# Reading a proline-rich edge: substitutions in a minibinder against an ABM domain

The target is an ABM domain-containing protein from Alphaproteobacteria. The binder is a 93-residue minibinder. Structures and binding outcomes here are all computed; nothing was measured, so treat them as predictions.

Target sequence: MQARLFMMTLGPGMRDVATAIANEAYQTSKGMPGFVSATYMIFDEAGGEYGSLTVWKTEADANAAAEKLTPWVMQKIGDKFKSPPVIRLAEIHEPA

Starting binder sequence: GKVFVFPWLDDDGETVKFQIIQASGNSETYETAEEAEDALKDLGFSNVSIEVEDNKVTISAKAADDDDDDAKVVTFELDPKNRKPRYVELDLN

This is the structural model for those sequences.
């Protein structure tokens, strides 16, 4: 399984914007091939740091989803970013 | 796939840095225009040029598909009072 971490900084007072985007991203992601789960995280509300961790059955599924979702999020809230977003892909290790 | 190039001012308000994001890859930060050019070339773009002149950044690149003669060229004027990132979206086919 493949994980994709997306981190963004929107600045203070943006929680409602961040959670609305997360809800839309979830509705889109859950209909895509290979979707396993999505976790949306609030790292620092005062600084406006938010992120998502999405899990996909295969790397190809994660990449296909990212090709749709990354341009979408840039178009929806790219003008609100206080710094460039951070994206990391990772293979998932399941503990014994 | 889509590639996003973010020129942005460092915390000093004067130094221009670059973050390159592949839609289906990791994001990476580059400290200079030359490093960002090299990164775009490594991704497969041709005719890559990144020019920085004061607070103006001009980014040009075209995909490796030579059938398209139109390089995409975008100029940004970075604002030290508002360091909100701007970006250009490039197609790697």
């Amino acid at each position: 399984m493949q994980a994709r971490l997306f981190m963004m900084t929107l600045g203070p007072g943006m929680r409602d914007v961040a959670t609305a985007i997360a809800n839309e991203a979830y509705q889109t992601s859950k209909g895509m091939p290979g979707f396993v789960s999505a976790t949306y995280m609030i790292f620092d509300e005062a600084g406006g740091e938010y992120g998502s961790l999405t899990v996909w059955k295969t790397e190809a599924d994660a990449n296909a989803a990212a090709e749709k979702l990354t341009p979408w999020v840039m178009q929806k809230i790219g003008d609100k970013f206080k710094s460039p977003p951070v994206i990391r892909l990772a293979e998932i290790h399941e503990p014994a | 796939g889509k590639v996003f190039v973010f020129p942005w001012l460092d915390d000093d308000g004067e130094t221009v840095k670059f973050q390159i994001i592949q839609a289906s890859g990791n994001s990476e930060t580059y400290e200079t225009a030359e490093e960002a050019e090299d990164a775009l070339k490594d991704l497969g773009f041709s005719n890559v040029s990144i020019e920085v002149e004061d607070n103006k950044v001009t980014i040009s690149a075209k995909a490796a598909d030579d059938d398209d003669d139109d390089a995409k060229v975008v100029t940004f004027e970075l604002d030290p009072k508002n360091r909100k990132p701007r970006y250009v979206e490039l197609d790697l086919n």

The target's site combines a helical face (N63, A66, E67, T70, P71, M74, G78, D79), a loop (F81 to P85) and strand residues R4 and V86 to L89. Much of it is hydrophobic, with charges at R4, E67, D79, K82 and R88.

On the binder, strand 1 presents F4, F6 and W8 to T70, P71, M74, F81, P84 and P85. S27 and N26 on strand 3 hydrogen-bond along the target's I87 and L89. K84, P85 and Y87 cover the far end, around M74 to P84. Substitutions were tried in small groups, each on the best design so far, called the current lead.

## A23K and K84Y

Two binder loop residues changed: A23K and K84Y. The call was worse, by a large predicted margin, and the starting design remained the current lead. A23 had packed on the target's E67, with its backbone hydrogen-bonded to T70. K84 had packed on D79, its side chain bonding to that residue's backbone. The model gave no clear placement for either new side chain, so contacts cannot explain the result. K84Y did remove a positive charge beside acidic D79, which may have hurt.

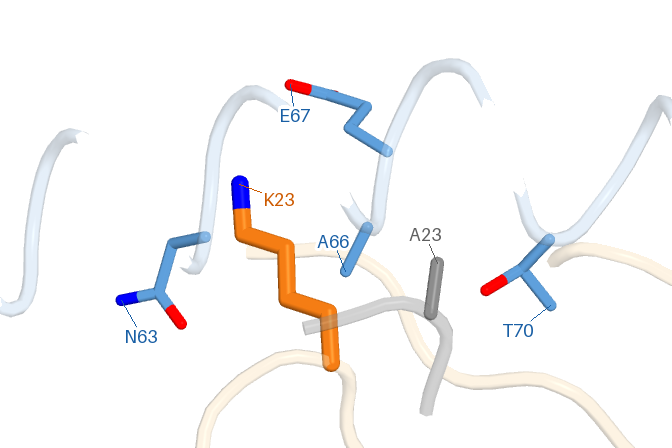
Close-up of A23K, with the old side chain in gray, the new one in orange and target residues N63, A66, E67 and T70 in blue. Each close-up shows one of several predicted models, with close polar atoms joined by dashes; a bond that most other predictions lack is treated as absent in the text.

## Q19S and V74A

This variant carried Q19S on strand 2 and V74A on strand 6. With both in place, the interaction was predicted to be strongly favoured, and both were carried forward. S19 still packed on the target's P84 but lost the side-chain hydrogen bond Q19 had made to the backbone of P85. Position 74 had no steady target contact before or after. The one visible gain was binder I21 reaching M74, and the contacts do not account for so large an improvement.

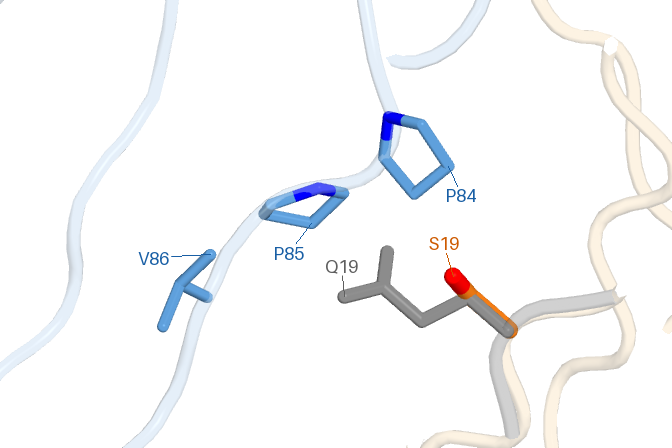
Close-up of Q19S beside target residues P84, P85 and V86.

## K2R and P85Y

Next came K2R on strand 1 and P85Y in a loop. The predicted affinity was a decline from the current lead, which stayed unchanged. R2 still packed on P71, but the backbone hydrogen bond from position 2 to E67 was gone. Y85 kept K82, S83 and P84 but lost F81, and binder K84 stopped packing on D79. K2R preserved the positive charge, so the lost contacts are a likelier cause than charge.

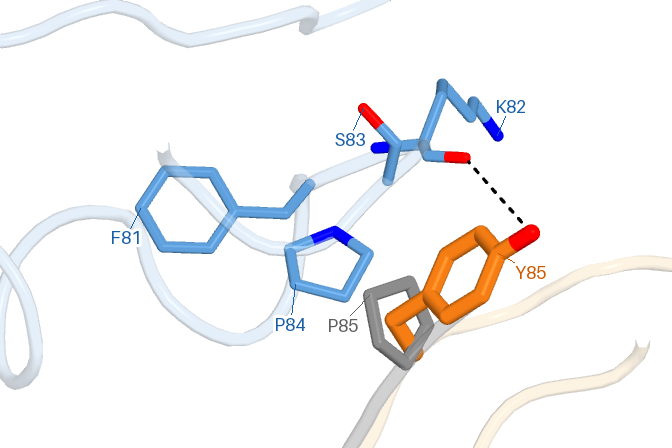
Close-up of P85Y beside target residues F81, K82, S83 and P84.

## A23L and G25A

A23L sat in the loop before strand 3, and G25A on the strand itself. Scored together, they were predicted to be detrimental, and the lead was kept. L23 touched more of the target than A23 had, packing on A66, E67, T70 and P71, but the backbone hydrogen bond to T70 disappeared. Neighbouring S24 lost its packing and hydrogen bond with E67, and K84 its packing on D79. Position 25 only grazed I87 and L89 either way. The bulkier leucine may have gained its contacts at the expense of polar ones nearby.

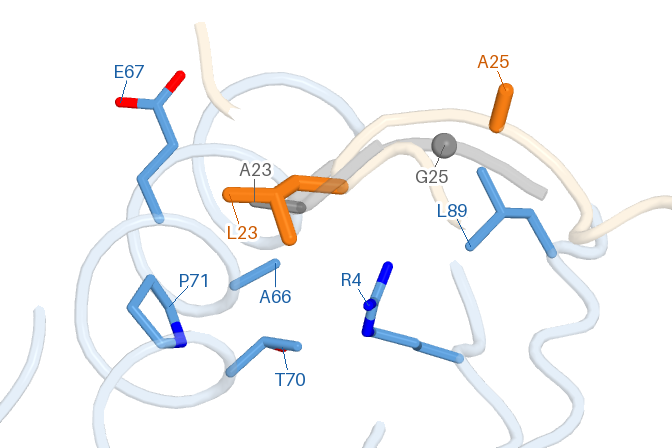
Close-up of A23L and G25A beside target residues R4, A66, E67, T70, P71 and L89.

## I21Y and A23T

I21Y changed strand 2 and A23T the nearby loop. Relative to the current lead, the pair was predicted to make the interaction much weaker, so neither was kept. Y21 gained I87 and a side-chain hydrogen bond to the backbone of P85, but lost M74. T23 still packed on E67 but lost both its packing and its backbone hydrogen bond at T70. Elsewhere, K2 lost P71, F6 lost P85 and S24 lost E67. The new hydrogen bond apparently did not make up for these losses.

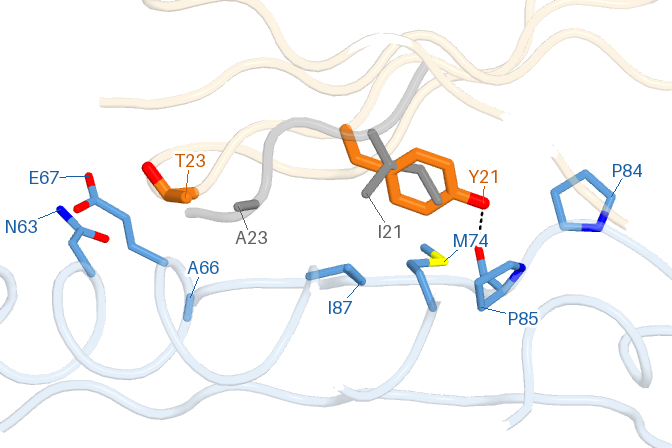
Close-up of I21Y and A23T beside target residues N63, A66, E67, M74, P84, P85 and I87.

## F4H, S19A and S24L

Three substitutions came together: F4H on strand 1, S19A on strand 2 and S24L in a loop. The call was worse, again by a large predicted margin, and the lead stood. H4 still packed on P71 and M74, and A19 on P84. L24 kept its packing on N63 and E67 but lost the hydrogen bond to E67, which a leucine side chain cannot make. A23's backbone bond to T70 and K84's packing on D79 also went. No single substitution can be blamed.

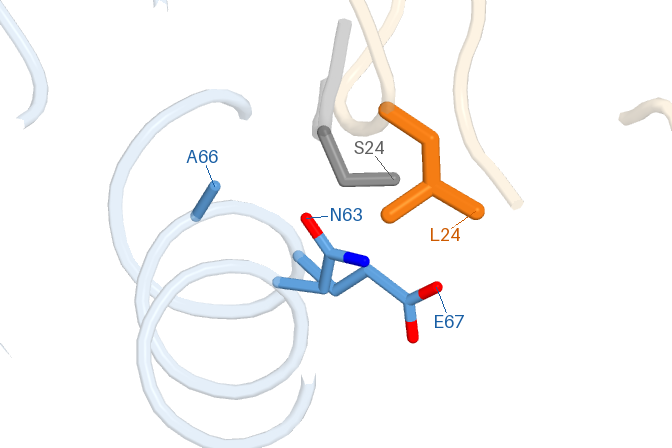
Close-up of S24L beside target residues N63, A66 and E67.

## Q22N, T29E and R83K

Q22N was on strand 2, T29E on strand 3 and R83K in a loop. Under this variant, binding was predicted to be favoured, and all three substitutions joined the current lead. None of the three positions had steady target contact before or after; residue 83 merely brushed K82. S24 gained a backbone hydrogen bond to R4, while I21 lost M74 and P85, and A23 lost its packing on E67. The contacts leave the improvement unexplained.

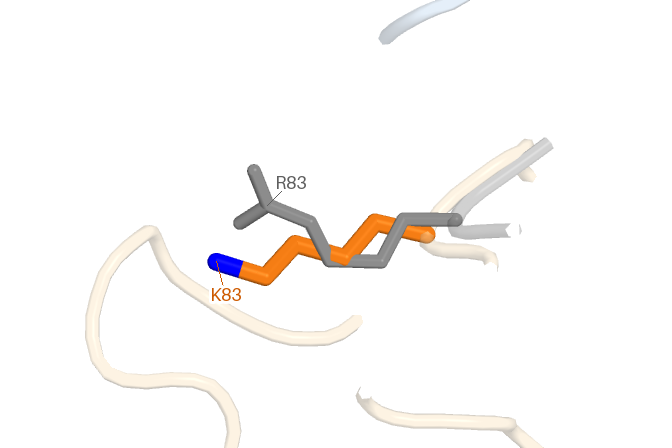
Close-up of R83K, with no target residue close enough to be drawn.

## F6Q and Y87V

F6Q replaced an aromatic residue on strand 1, and Y87V another on strand 7. The predicted affinity fell far below that of the current lead, which was retained. F6 had packed on M74, F81, P84 and P85; Q6 only grazed the last three. V87 still packed on M74 but lost G78 and the tyrosine side chain's hydrogen bond to the backbone of M74. K2, S24 and P85 each lost a contact too. Polar glutamine is probably a poor match for this hydrophobic pocket, though the variant does not isolate it.

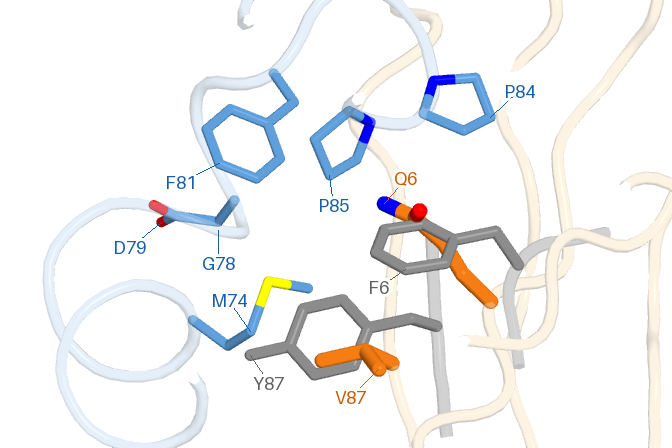
Close-up of F6Q and Y87V beside target residues M74, G78, D79, F81, P84 and P85.

## P85Q and Y87S

The same end of the binder changed again, with P85Q and Y87S. Scored as a pair, they were predicted to be inconsequential, and the lead was left as it was. Q85 kept all of P85's packing on F81, K82, S83 and P84, and added a backbone-to-backbone hydrogen bond with F81. S87 barely reached M74 and lost both G78 and the hydrogen bond. A gain at 85 may have offset a loss at 87.

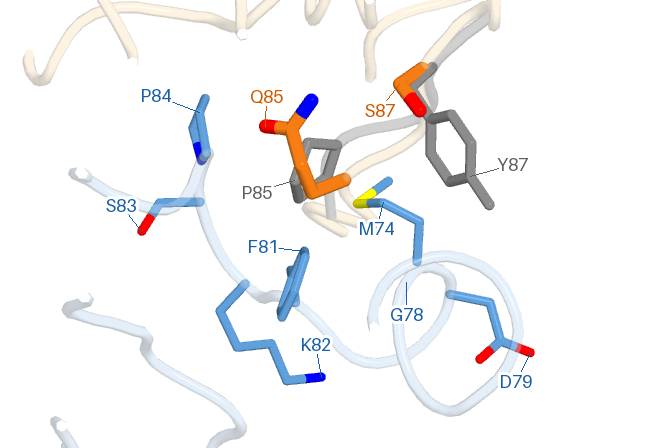
Close-up of P85Q and Y87S beside target residues M74, G78, D79, F81, K82, S83 and P84.

## F6L and N26Y

F6L was on strand 1 and N26Y on strand 3. Relative to the current lead, they were predicted to make the interaction weaker, and they were dropped. L6 kept M74 and P84 but lost F81 and P85. N26's side chain had bonded to R4 and to the backbone of L89; Y26 gave up both for a hydrogen bond to N63 and packing on A66, I87, R88 and L89. S24 also lost R4 and N63. Leucine's smaller, non-aromatic side chain may partly explain the thinner contact at position 6.

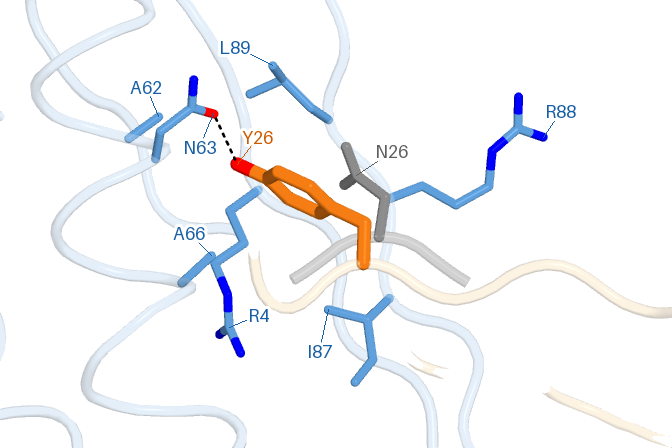
Close-up of N26Y beside target residues R4, A62, N63, A66, I87, R88 and L89.

## F4M and Y87K

This variant paired F4M on strand 1 with Y87K on strand 7. The call was worse, and the lead did not change. M4 held P71 and M74 but lost T70. K87 barely touched M74, losing G78 and the hydrogen bond to M74's backbone. W8 gained S83, while K2, F6 and S24 each lost a contact. Lysine's charge probably suits the surface around M74 less well than an aromatic ring.

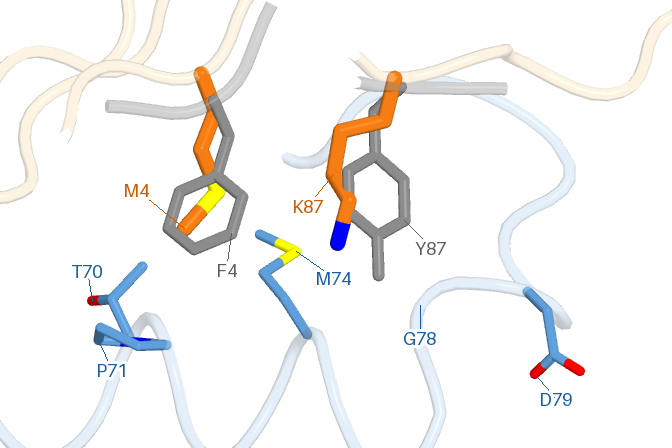
Close-up of F4M and Y87K beside target residues T70, P71, M74, G78 and D79.

## I21L and S27G

I21L was on strand 2 and S27G on strand 3. Binding was predicted to be strongly disfavoured, so the lead remained. L21 kept I87 and even added P85. G27 kept the backbone-to-backbone hydrogen bond with I87 but lost the serine side chain's bond to that residue's backbone, along with the packing. Glycine has no side chain to supply either, a plausible source of the loss, though I21L was present too.

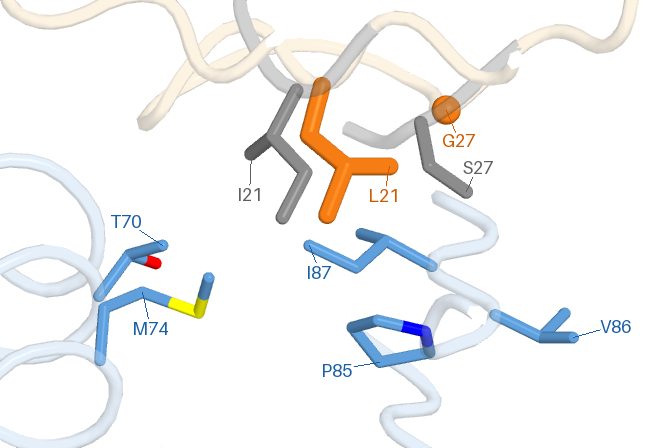
Close-up of I21L and S27G beside target residues T70, M74, P85, V86 and I87.

## A23S and Y87F

A23S altered the loop and Y87F strand 7. The predicted affinity showed no real departure from the current lead, which was kept. Position 23 had little contact to lose. F87 lost the hydrogen bond to the backbone of M74 but still packed on M74 and G78, suggesting that the aromatic ring matters more here than the hydroxyl.

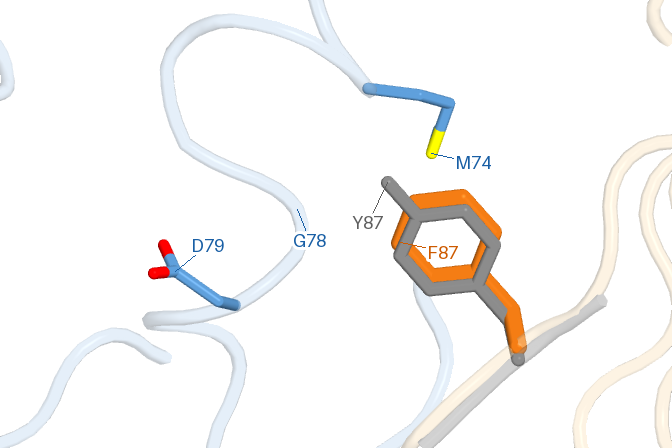
Close-up of Y87F beside target residues M74, G78 and D79.

## S27A, K83L and P85D

S27A was on strand 3, with K83L and P85D in loops. The three were scored together and predicted to be detrimental; none was kept. A27 retained its backbone pairing and packing with I87 but lost the side-chain hydrogen bond. L83 gained packing on K82. D85 lost all of P85's steady contacts with F81, K82, S83 and P84, perhaps because a charged side chain fits poorly beside F81 and P84.

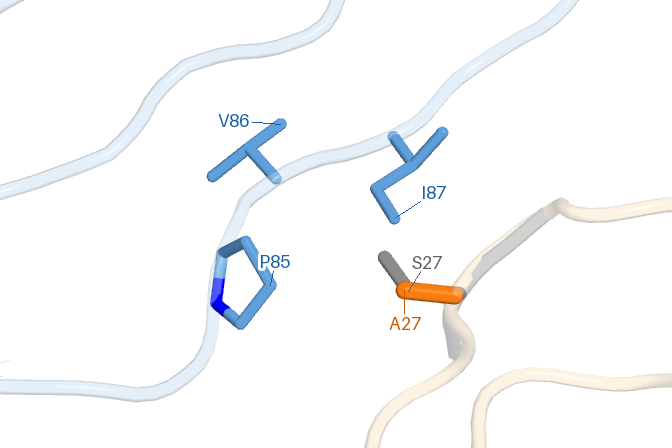
Close-up of S27A beside target residues P85, V86 and I87.

## W8M, G25A and Y87E

W8M, G25A and Y87E changed strands 1, 3 and 7. Together they were predicted to make the interaction much weaker than in the current lead, which stayed in place. M8 still packed on P84, and position 25 only grazed the target. E87 barely touched M74, losing G78 and the hydrogen bond. I21 and A23 picked up contacts, but S24 lost its backbone bond to R4. A negative charge beside hydrophobic M74 is a likely mismatch, though not the only candidate.

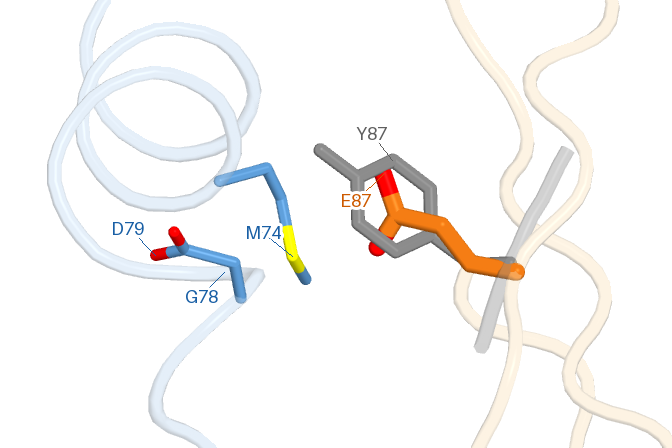
Close-up of Y87E beside target residues M74, G78 and D79.

## S24L and S27R

Two serines changed, S24L in the loop and S27R on strand 3. The call was much worse, as predicted, and the lead held. L24 packed on N63, E67 and L89 but lost its backbone hydrogen bond to R4. R27 had no steady target contact, so every link to I87 vanished, and N26 lost its bond to L89. Arginine's size and charge probably do not suit the place serine fills beside I87.

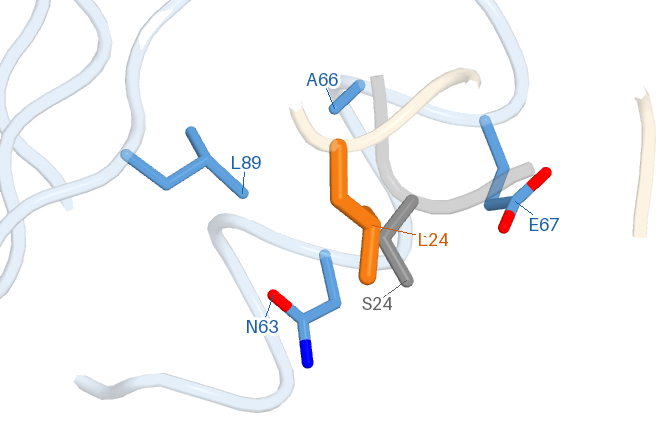
Close-up of S24L beside target residues N63, A66, E67 and L89.

## F4Y, S24L and S27R

The same two serine substitutions returned, now with F4Y on strand 1. Binding was again predicted to be strongly disfavoured, and the lead was unchanged. Y4 kept M74 but lost T70 and P71. This time R27 packed on P84 and its side chain bonded to the backbone of P85, yet all contact with I87 was still missing. Those new contacts evidently did not compensate.

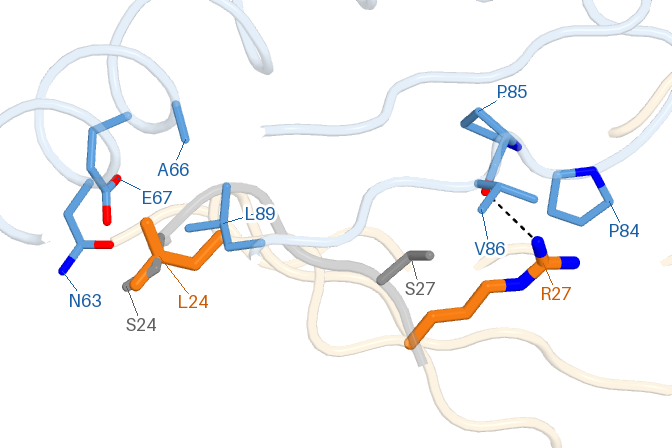
Close-up of S24L and S27R beside target residues N63, A66, E67, P84, P85, V86 and L89.

## P7A and Y87F

Y87F reappeared, joined by P7A on strand 1. The predicted affinity was an improvement over the current lead, and both substitutions were carried forward. Position 7 made no steady target contact before or after. F87 again kept M74 and G78 while losing the hydrogen bond. Since Y87F had made no difference alongside A23S, the contacts do not show where the gain came from.

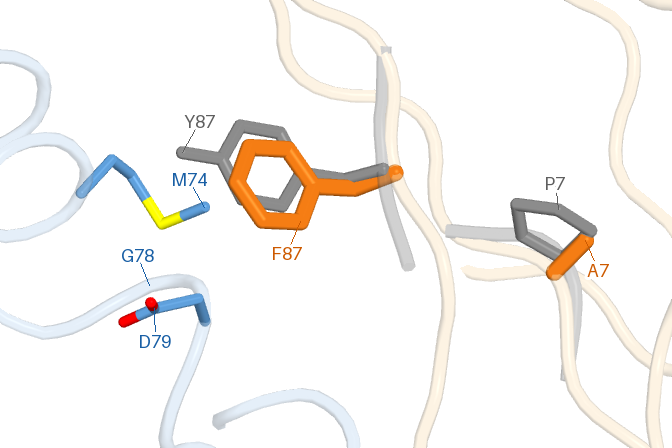
Close-up of P7A and Y87F beside target residues M74, G78 and D79.

## F4V and S27L

F4V was on strand 1 and S27L on strand 3. Scored as a pair, they were predicted to be highly detrimental, and the lead was retained. V4 kept only M74. L27 still packed on I87 but lost its backbone pairing there and the serine side chain's bonds to the backbones of P85 and I87. Leucine cannot replace those side-chain bonds, a probable part of the cost.

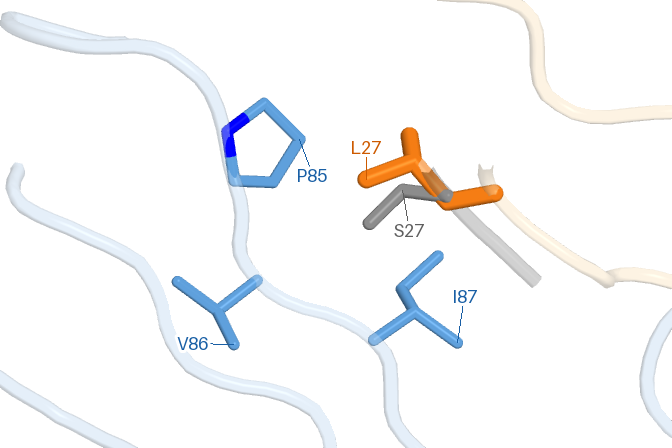
Close-up of S27L beside target residues P85, V86 and I87.

## The best design

The best design was the lead formed with P7A and Y87F. It differs from the start by P7A, Q19S, Q22N, T29E, V74A, R83K and Y87F, and is predicted to bind far better.

Final binder sequence: GKVFVFAWLDDDGETVKFSIINASGNSEEYETAEEAEDALKDLGFSNVSIEVEDNKVTISAKAADDDDDDAKVATFELDPKNKKPRFVELDLN

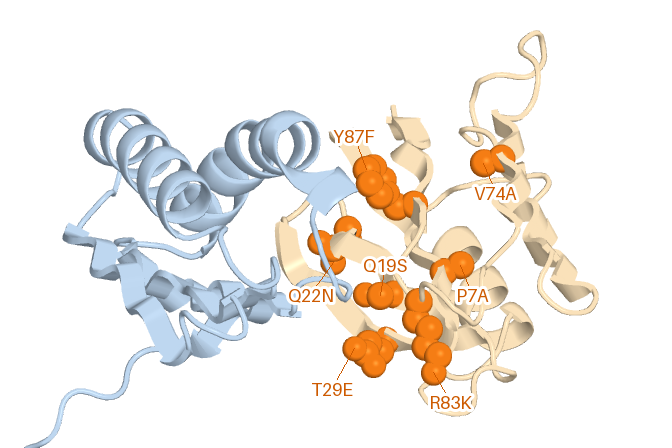
The whole final complex, with the target in pale blue, the binder in pale orange and the side chains that differ from the start as orange spheres.

## What this target wants from a binder

The predictions favor aromatic side chains at positions 4 and 6, against T70, P71, M74 and the F81 to P85 loop. Every replacement tried there came out worse, including tyrosine at 4, though always in company. W8 also looks worth keeping, on thinner evidence.

Position 27 favors serine, small and able to hydrogen-bond beside I87. Glycine, alanine, arginine and leucine all appeared in worse variants. N26 offers polar links to R4 and L89, and its one replacement did poorly.

Position 87 favors an aromatic ring over M74 and G78. Phenylalanine served at least as well as tyrosine, while lysine and glutamate appeared only in losing variants. At 85, proline or glutamine kept the loop contacts; aspartate lost them. K84 suits acidic D79.

Around the helix, restraint is favored: a small residue at 23, serine at 24 and isoleucine at 21. Larger side chains there often gained contacts, yet their variants fared worse. More contact is not automatically better.

Finally, several predicted gains came with substitutions that barely touch the target, or not at all. Those positions deserve attention, even though the contacts cannot say why.